User: A tryptophan sits among the helices of this site on an MHD2 domain-containing protein from Sordariomycetes. How does the starting minibinder meet it?

Target: MDEPLRVLRRNLDFLSRALSAASLRRVWYEALYRLQDTLWNGVLVRQSFTALGAAQFAHDAGALLALVDRYLPAGSSALEPLRQGLRLLNLPSSSSAPAAGAGPTTMTLKEAADRAFASNEEARRLLEELGLEALTPTNARQILERRVENSESIGW

Starting binder: SLVRSALDRLAFDVAYVLTGGDPEAAVELYRAMRRGEPPPEAVLRRMSPEDQELARRFIELFKELDRQ

Model: The binder uses its first and fourth helices, with Leu10, Val14 and Phe58 gathered around that tryptophan, the target's Trp28. All structures and outcomes here are model predictions, not experimental results.

User: Binder Leu2 touches target Phe57 and Asp60, Leu7 meets Leu67, Phe58 meets Val27 and Trp28, and Leu61 grazes Leu12. What happens to binding with L2K+L7V+F58Y+L61I?

Model: It probably deteriorates sharply, so the start remains the running best. No reliable pose emerges. Adding a charge and a hydroxyl at largely nonpolar contacts may be costly, but no single substitution can be blamed.

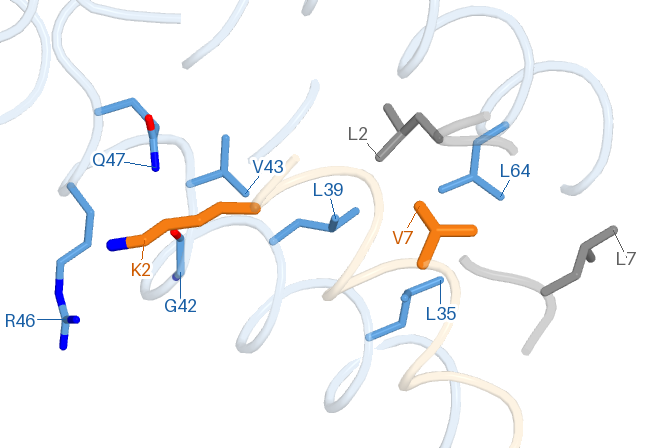
L2K+L7V overlaid on the earlier pose, with old side chains gray, new ones orange and target residues, including Leu35, Leu39 and Leu64, blue. Each close-up shows one of several predicted models, with close polar atoms joined by dashes; a bond that most other predictions lack is treated as absent in the text.

User: Binder Leu10 rests against target Trp28 and Ala31. What's the verdict on L10F?

Model: Unfavorable: much weaker predicted binding. The binder has no convincing placement, which suggests that a rigid aromatic ring fits poorly in the space leucine occupies.

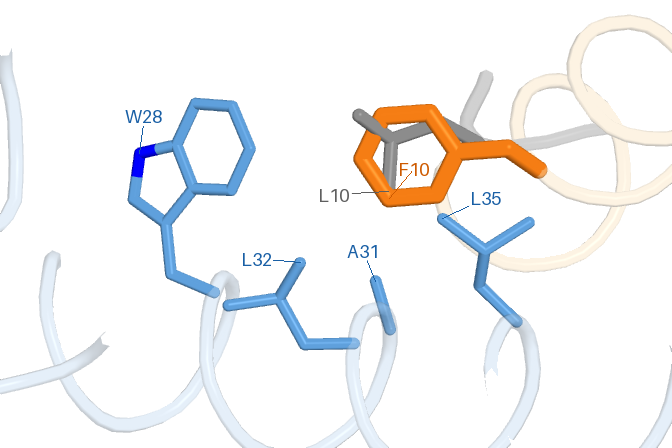
L10F beside target Trp28, Ala31, Leu32 and Leu35.

User: The binder's own Val27, on its second helix, makes no lasting target contact. Is V27R likely to hurt?

Model: No, it is predicted to help, and this design becomes the running best. The arginine makes no lasting contact either. Elsewhere, binder Leu65 picks up target Leu67, but the contacts don't really explain the gain.

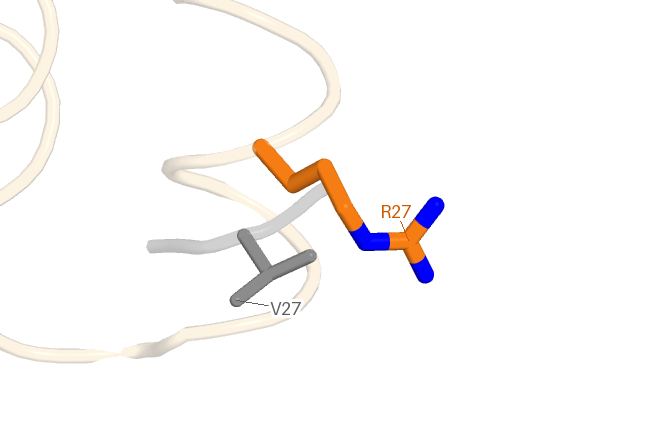
V27R, with no target residue near enough to draw.

User: L2F replaces the binder leucine lying against target Phe57 and Asp60. Would dropping it mean missing a better binder?

Model: Yes, it is predicted to bind better and joins the running best. Phe2 keeps those partners and adds target Leu39 and Ala61, while binder Leu7 gains target Leu64. The larger ring probably fills a hydrophobic patch that leucine only partly covers.

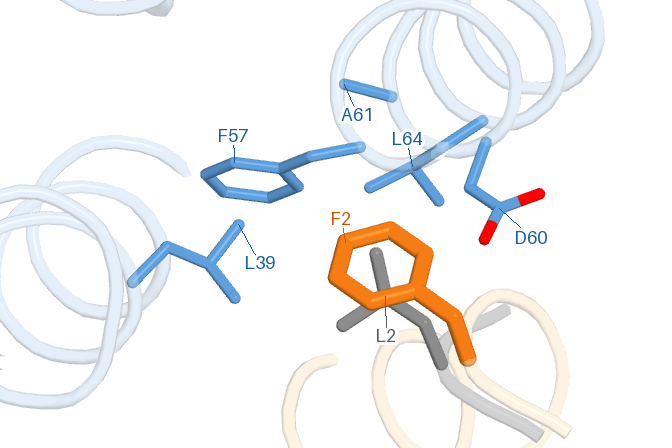
L2F among target Leu39, Phe57, Asp60, Ala61 and Leu64.

User: With binder Leu7 now against target Leu64, what does L7I do to binding?

Model: It probably stays level, so Leu7 remains. Isoleucine leans on target Leu67 instead, apparently trading one hydrophobic contact for a comparable one.

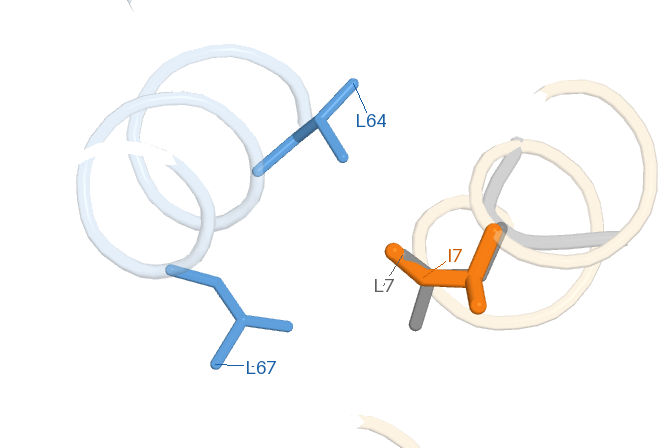
L7I near target Leu64 and Leu67.

User: Binder Glu50, on the fourth helix, hydrogen-bonds to target Ser23. What's the verdict on E50H?

Model: Indifferent: no real predicted change, and Glu50 stays. Histidine makes the same hydrogen bond, so the negative charge seems dispensable. Binder Leu7 also loses target Leu64, with no evident net cost.

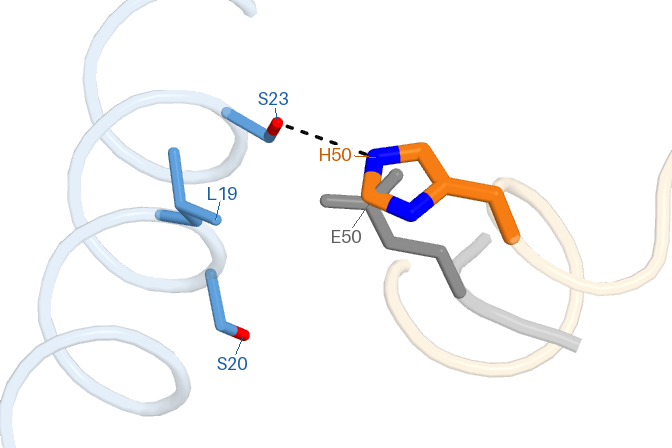
E50H near target Leu19, Ser20 and Ser23.

User: Binder Tyr16, on the first helix, lies against target Arg34. Is Y16S likely to hurt the interaction?

Model: No, it probably stays the same, and the running best is unchanged. Serine only brushes Arg34, and binder Asp13 loses its salt bridge to that arginine. These contacts therefore seem to contribute little.

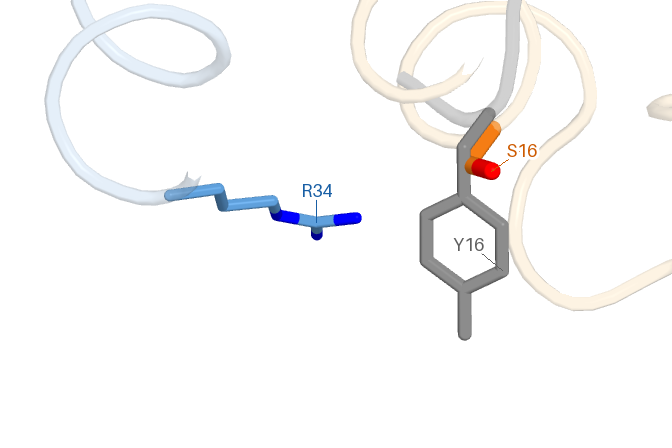
Y16S next to target Arg34.

User: Binder Leu7 touches target Leu64. On the fourth helix, Phe58, Leu61 and Phe62 all meet target Trp28, with Phe58 also reaching target Leu24 and Val27, and Leu61 target Tyr71. Would I miss a better binder by skipping L7F+F58L+L61I+F62S?

Model: No, predicted binding declines steeply. The binder shifts, taking Leu58 and Ile61 toward target Phe14, while Ser62 hydrogen-bonds to target Arg10 and Phe7 reaches target Leu8, Leu12 and Leu15. The substituted fourth-helix positions all leave Trp28. The new contacts probably cannot make up for that, though the individual effects are inseparable.

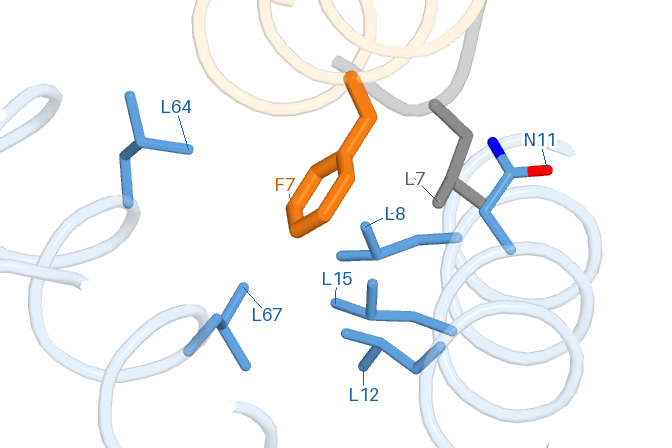
L7F with the old binder overlaid on the new pose, near target Leu8, Leu12, Leu15, Leu64 and Leu67.

User: Binder Ala6 touches target Leu64, Arg9 meets Leu35 and Thr38, and Tyr16 meets Arg34. The binder's terminal Gln68 touches target Leu67 and hydrogen-bonds to Arg70 and Tyr71. What happens with A6L+R9E+Y16F+Q68Y?

Model: Binding probably deteriorates badly, and the design is set aside. There is no dependable pose to inspect. Crowding at position 6, charge reversal at 9 and disrupted hydrogen bonds at 68 are all possible causes.

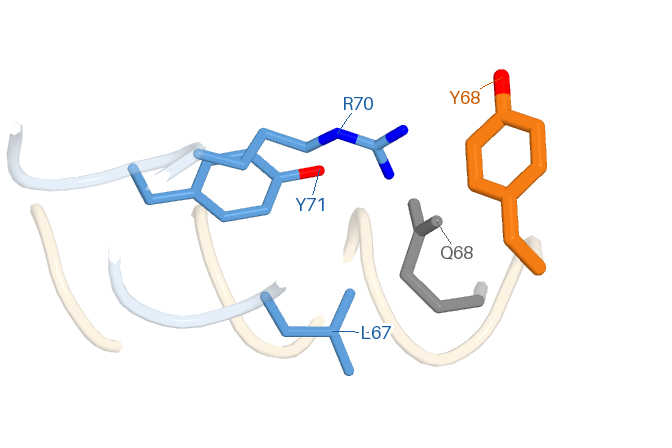
Q68Y overlaid on the earlier pose, beside target Leu67, Arg70 and Tyr71.

User: In the running best, binder Leu10 nestles among target Trp28, Ala31, Leu32 and Leu35. What's the verdict on L10A?

Model: Unfavorable: far weaker predicted binding, with no settled placement. Alanine probably leaves a hydrophobic hollow unfilled. Since phenylalanine also does badly, this pocket appears to select for leucine's size and shape.

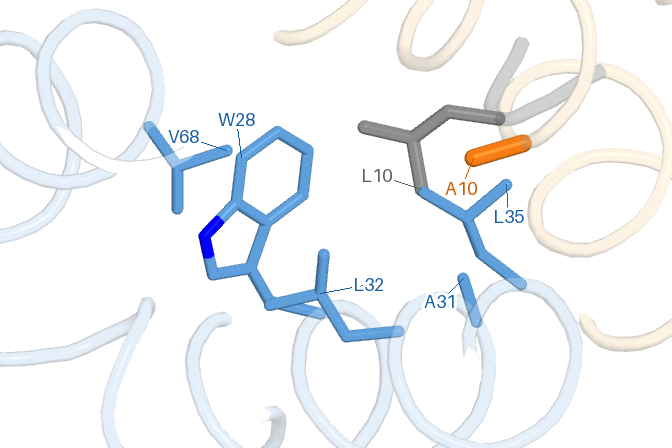
L10A overlaid on the earlier pose, among target Trp28, Ala31, Leu32, Leu35 and Val68.

User: Binder Ala6 sits against target Leu64. Is A6K likely to hurt?

Model: Yes, it likely does, so Ala6 stays. Lysine reaches target Leu35 and Leu39 as well as Leu64, and binder Val3 gains target Ala63. Fitting a long, charged side chain among leucines probably costs more than the added contact returns.

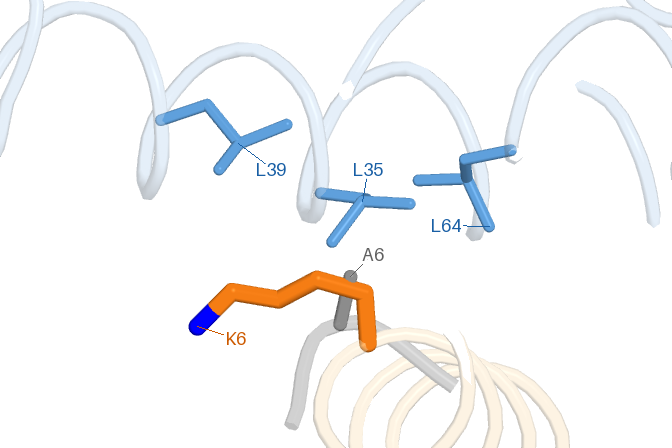
A6K among target Leu35, Leu39 and Leu64.

User: Binder Leu61 contacts target Trp28 and Tyr71. If I leave out L61I on its own, do I miss a better binder?

Model: Yes, predicted binding improves, and it enters the running best. Ile61 keeps Trp28 but not Tyr71, and binder Leu7 loses target Leu64. The branching may suit the tryptophan, though the contacts alone don't account for the gain. L61I also appears in earlier combinations that fare badly, so a poor combination can conceal a useful substitution.

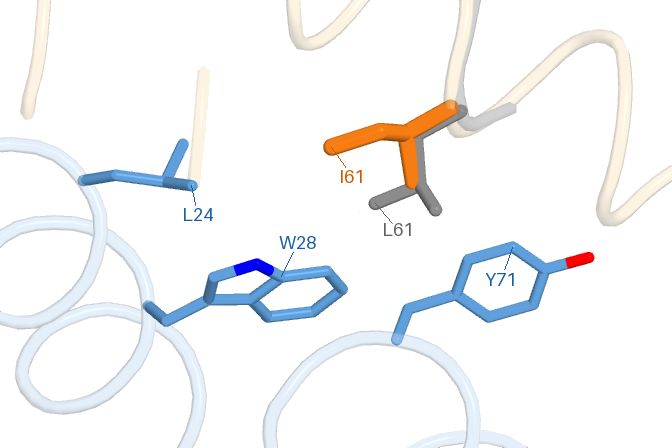
L61I near target Leu24, Trp28 and Tyr71.

User: Binder Val17 touches target Val27 and Glu30. Binder Glu64 and Leu65 both touch target Tyr71, while Asp66 has no stable target partner. What happens with V17I+E64D+L65M+D66A?

Model: Binding probably improves, and the whole set carries forward. Ile17 adds target Ala31, Asp64 adds a hydrogen bond to Tyr71, and Met65 spans target Trp28, Leu67 and Tyr71. Ala66 remains unengaged.

Elsewhere, binder Leu7 gains target Leu67, Val14 trades target Ala31 for Val27, Leu10 loses target Leu35, and Asp13 loses its salt bridge to target Arg34. Fuller packing and the new hydrogen bond plausibly outweigh the losses, but the credit belongs to the set.

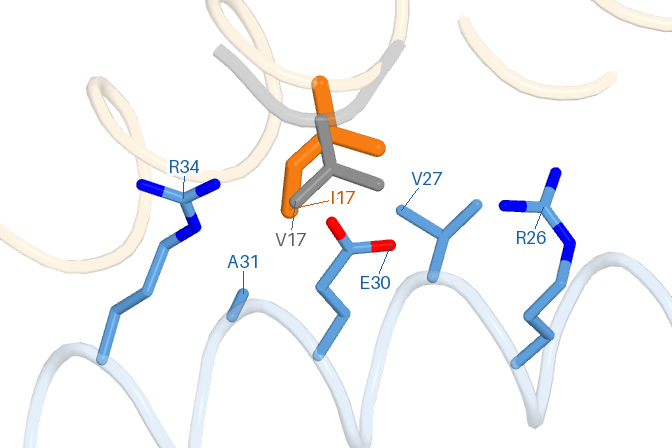
V17I near target Arg26, Val27, Glu30, Ala31 and Arg34.

User: Binder Ala6 still rests on target Leu64. What's the verdict on A6D?

Model: Unfavorable: binding is expected to be much weaker, and no trustworthy pose forms. Burying a carboxylate among leucines is probably costly, and aspartate also supports helices poorly. Neither charge tried here seems to suit the position.

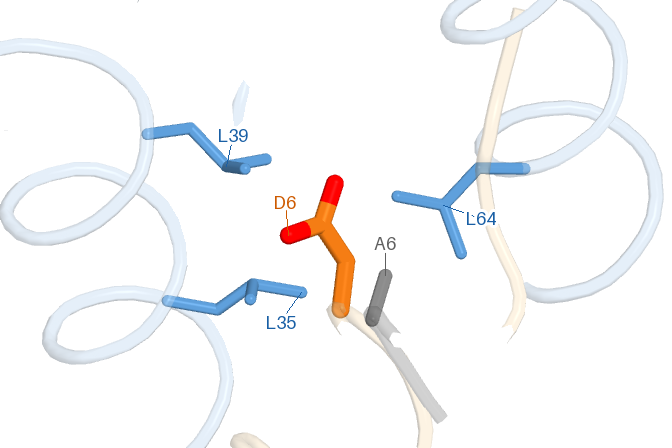
A6D overlaid on the earlier pose, near target Leu35, Leu39 and Leu64.

User: Binder Phe2 covers target Leu39, Phe57, Asp60, Ala61 and Leu64. Binder Ala6 touches target Leu64, Leu18 meets Val27, and Phe58 meets Leu24, Val27 and Trp28. Is F2M+A6G+L18R+F58Y likely to hurt?

Model: Yes, it likely hurts a great deal, leaving the binder's position uncertain. Losing the ring at position 2, loosening the helix with glycine, or bringing polar groups near target Val27 could each contribute. F58Y again appears in a poor combination, but its own effect is unknown.

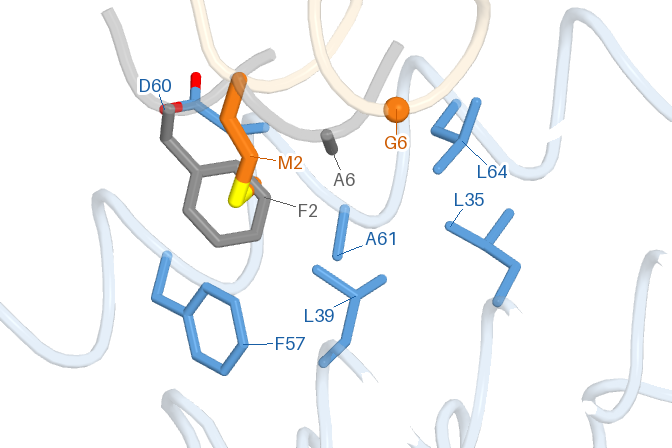
F2M+A6G near target Leu35, Leu39, Phe57, Asp60, Ala61 and Leu64.

User: Binder Ala6 meets target Leu64, Arg9 meets Leu35, Leu10 meets Trp28, Ala31 and Leu32, and Ile61 now meets Trp28 and Tyr71. Would dropping A6M+R9P+L10F+I61F cost me a better binder?

Model: No, predicted binding falls sharply. The binder moves, and although Met6 adds target Leu35 and Leu39, Phe10 keeps leucine's partners and Phe61 adds target Leu67, Pro9 holds no contact. Binder Phe2, Leu7 and Arg57 lose target Leu64, Leu67 and Leu24, respectively. Proline may distort the first helix while the added bulk displaces it. L10F is a suspect from its earlier showing alone, but its share here is unclear.

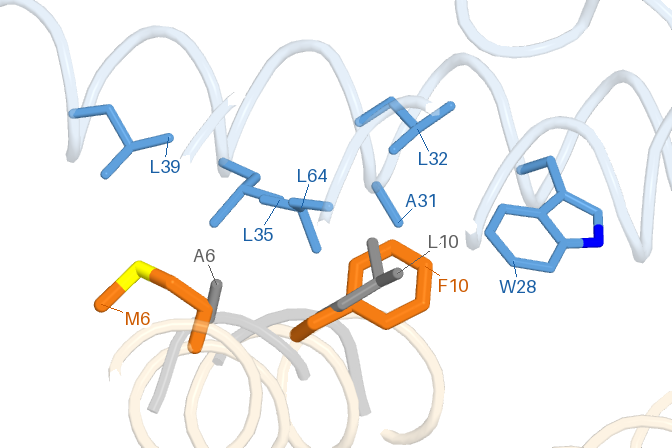
L10F+A6M near target Trp28, Ala31, Leu32, Leu35, Leu39 and Leu64.

User: Which design is best overall?

Model: The one carrying L2F+V17I+V27R+L61I+E64D+L65M+D66A. It is predicted to bind far better than the start, with a confidently modelled interface.

Final binder: SFVRSALDRLAFDVAYILTGGDPEAARELYRAMRRGEPPPEAVLRRMSPEDQELARRFIEIFKDMARQ

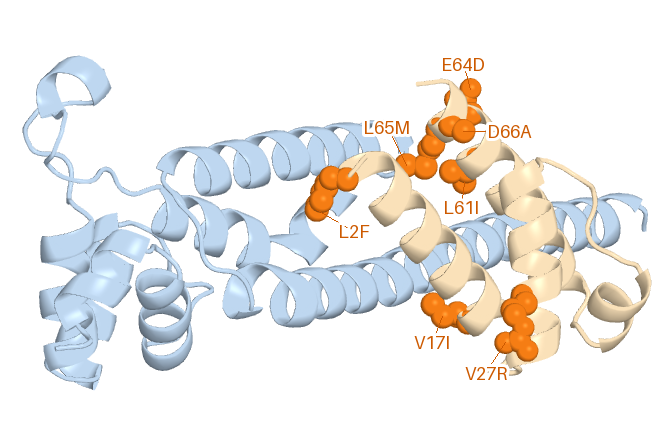
The whole final complex, with the target pale blue, the binder pale orange and side chains that differ from the start as orange spheres.

User: So what does this target want from a binder?

Model: The predictions favor a closely fitted hydrophobic face. On the binder's first helix, that means an aromatic ring at position 2 against target Leu39 and Phe57, a small, uncharged alanine at 6, and leucine at 10 beside target Trp28. Position 7 accepts leucine or isoleucine.

On the fourth helix, they favor isoleucine at 61 against Trp28, alongside the retained Phe58. Binder Ile17, Asp64 and Met65 are supported only as part of a set, with nonpolar side chains at 17 and 65 and a hydrogen-bond partner for target Tyr71 at 64. Binder positions 16 and 50 look more forgiving.

The predictions argue against charge at binder position 6 and against either a ring or a much smaller side chain at 10. More tentatively, they disfavor proline within the first helix and stripping aromatic rings from around target Trp28.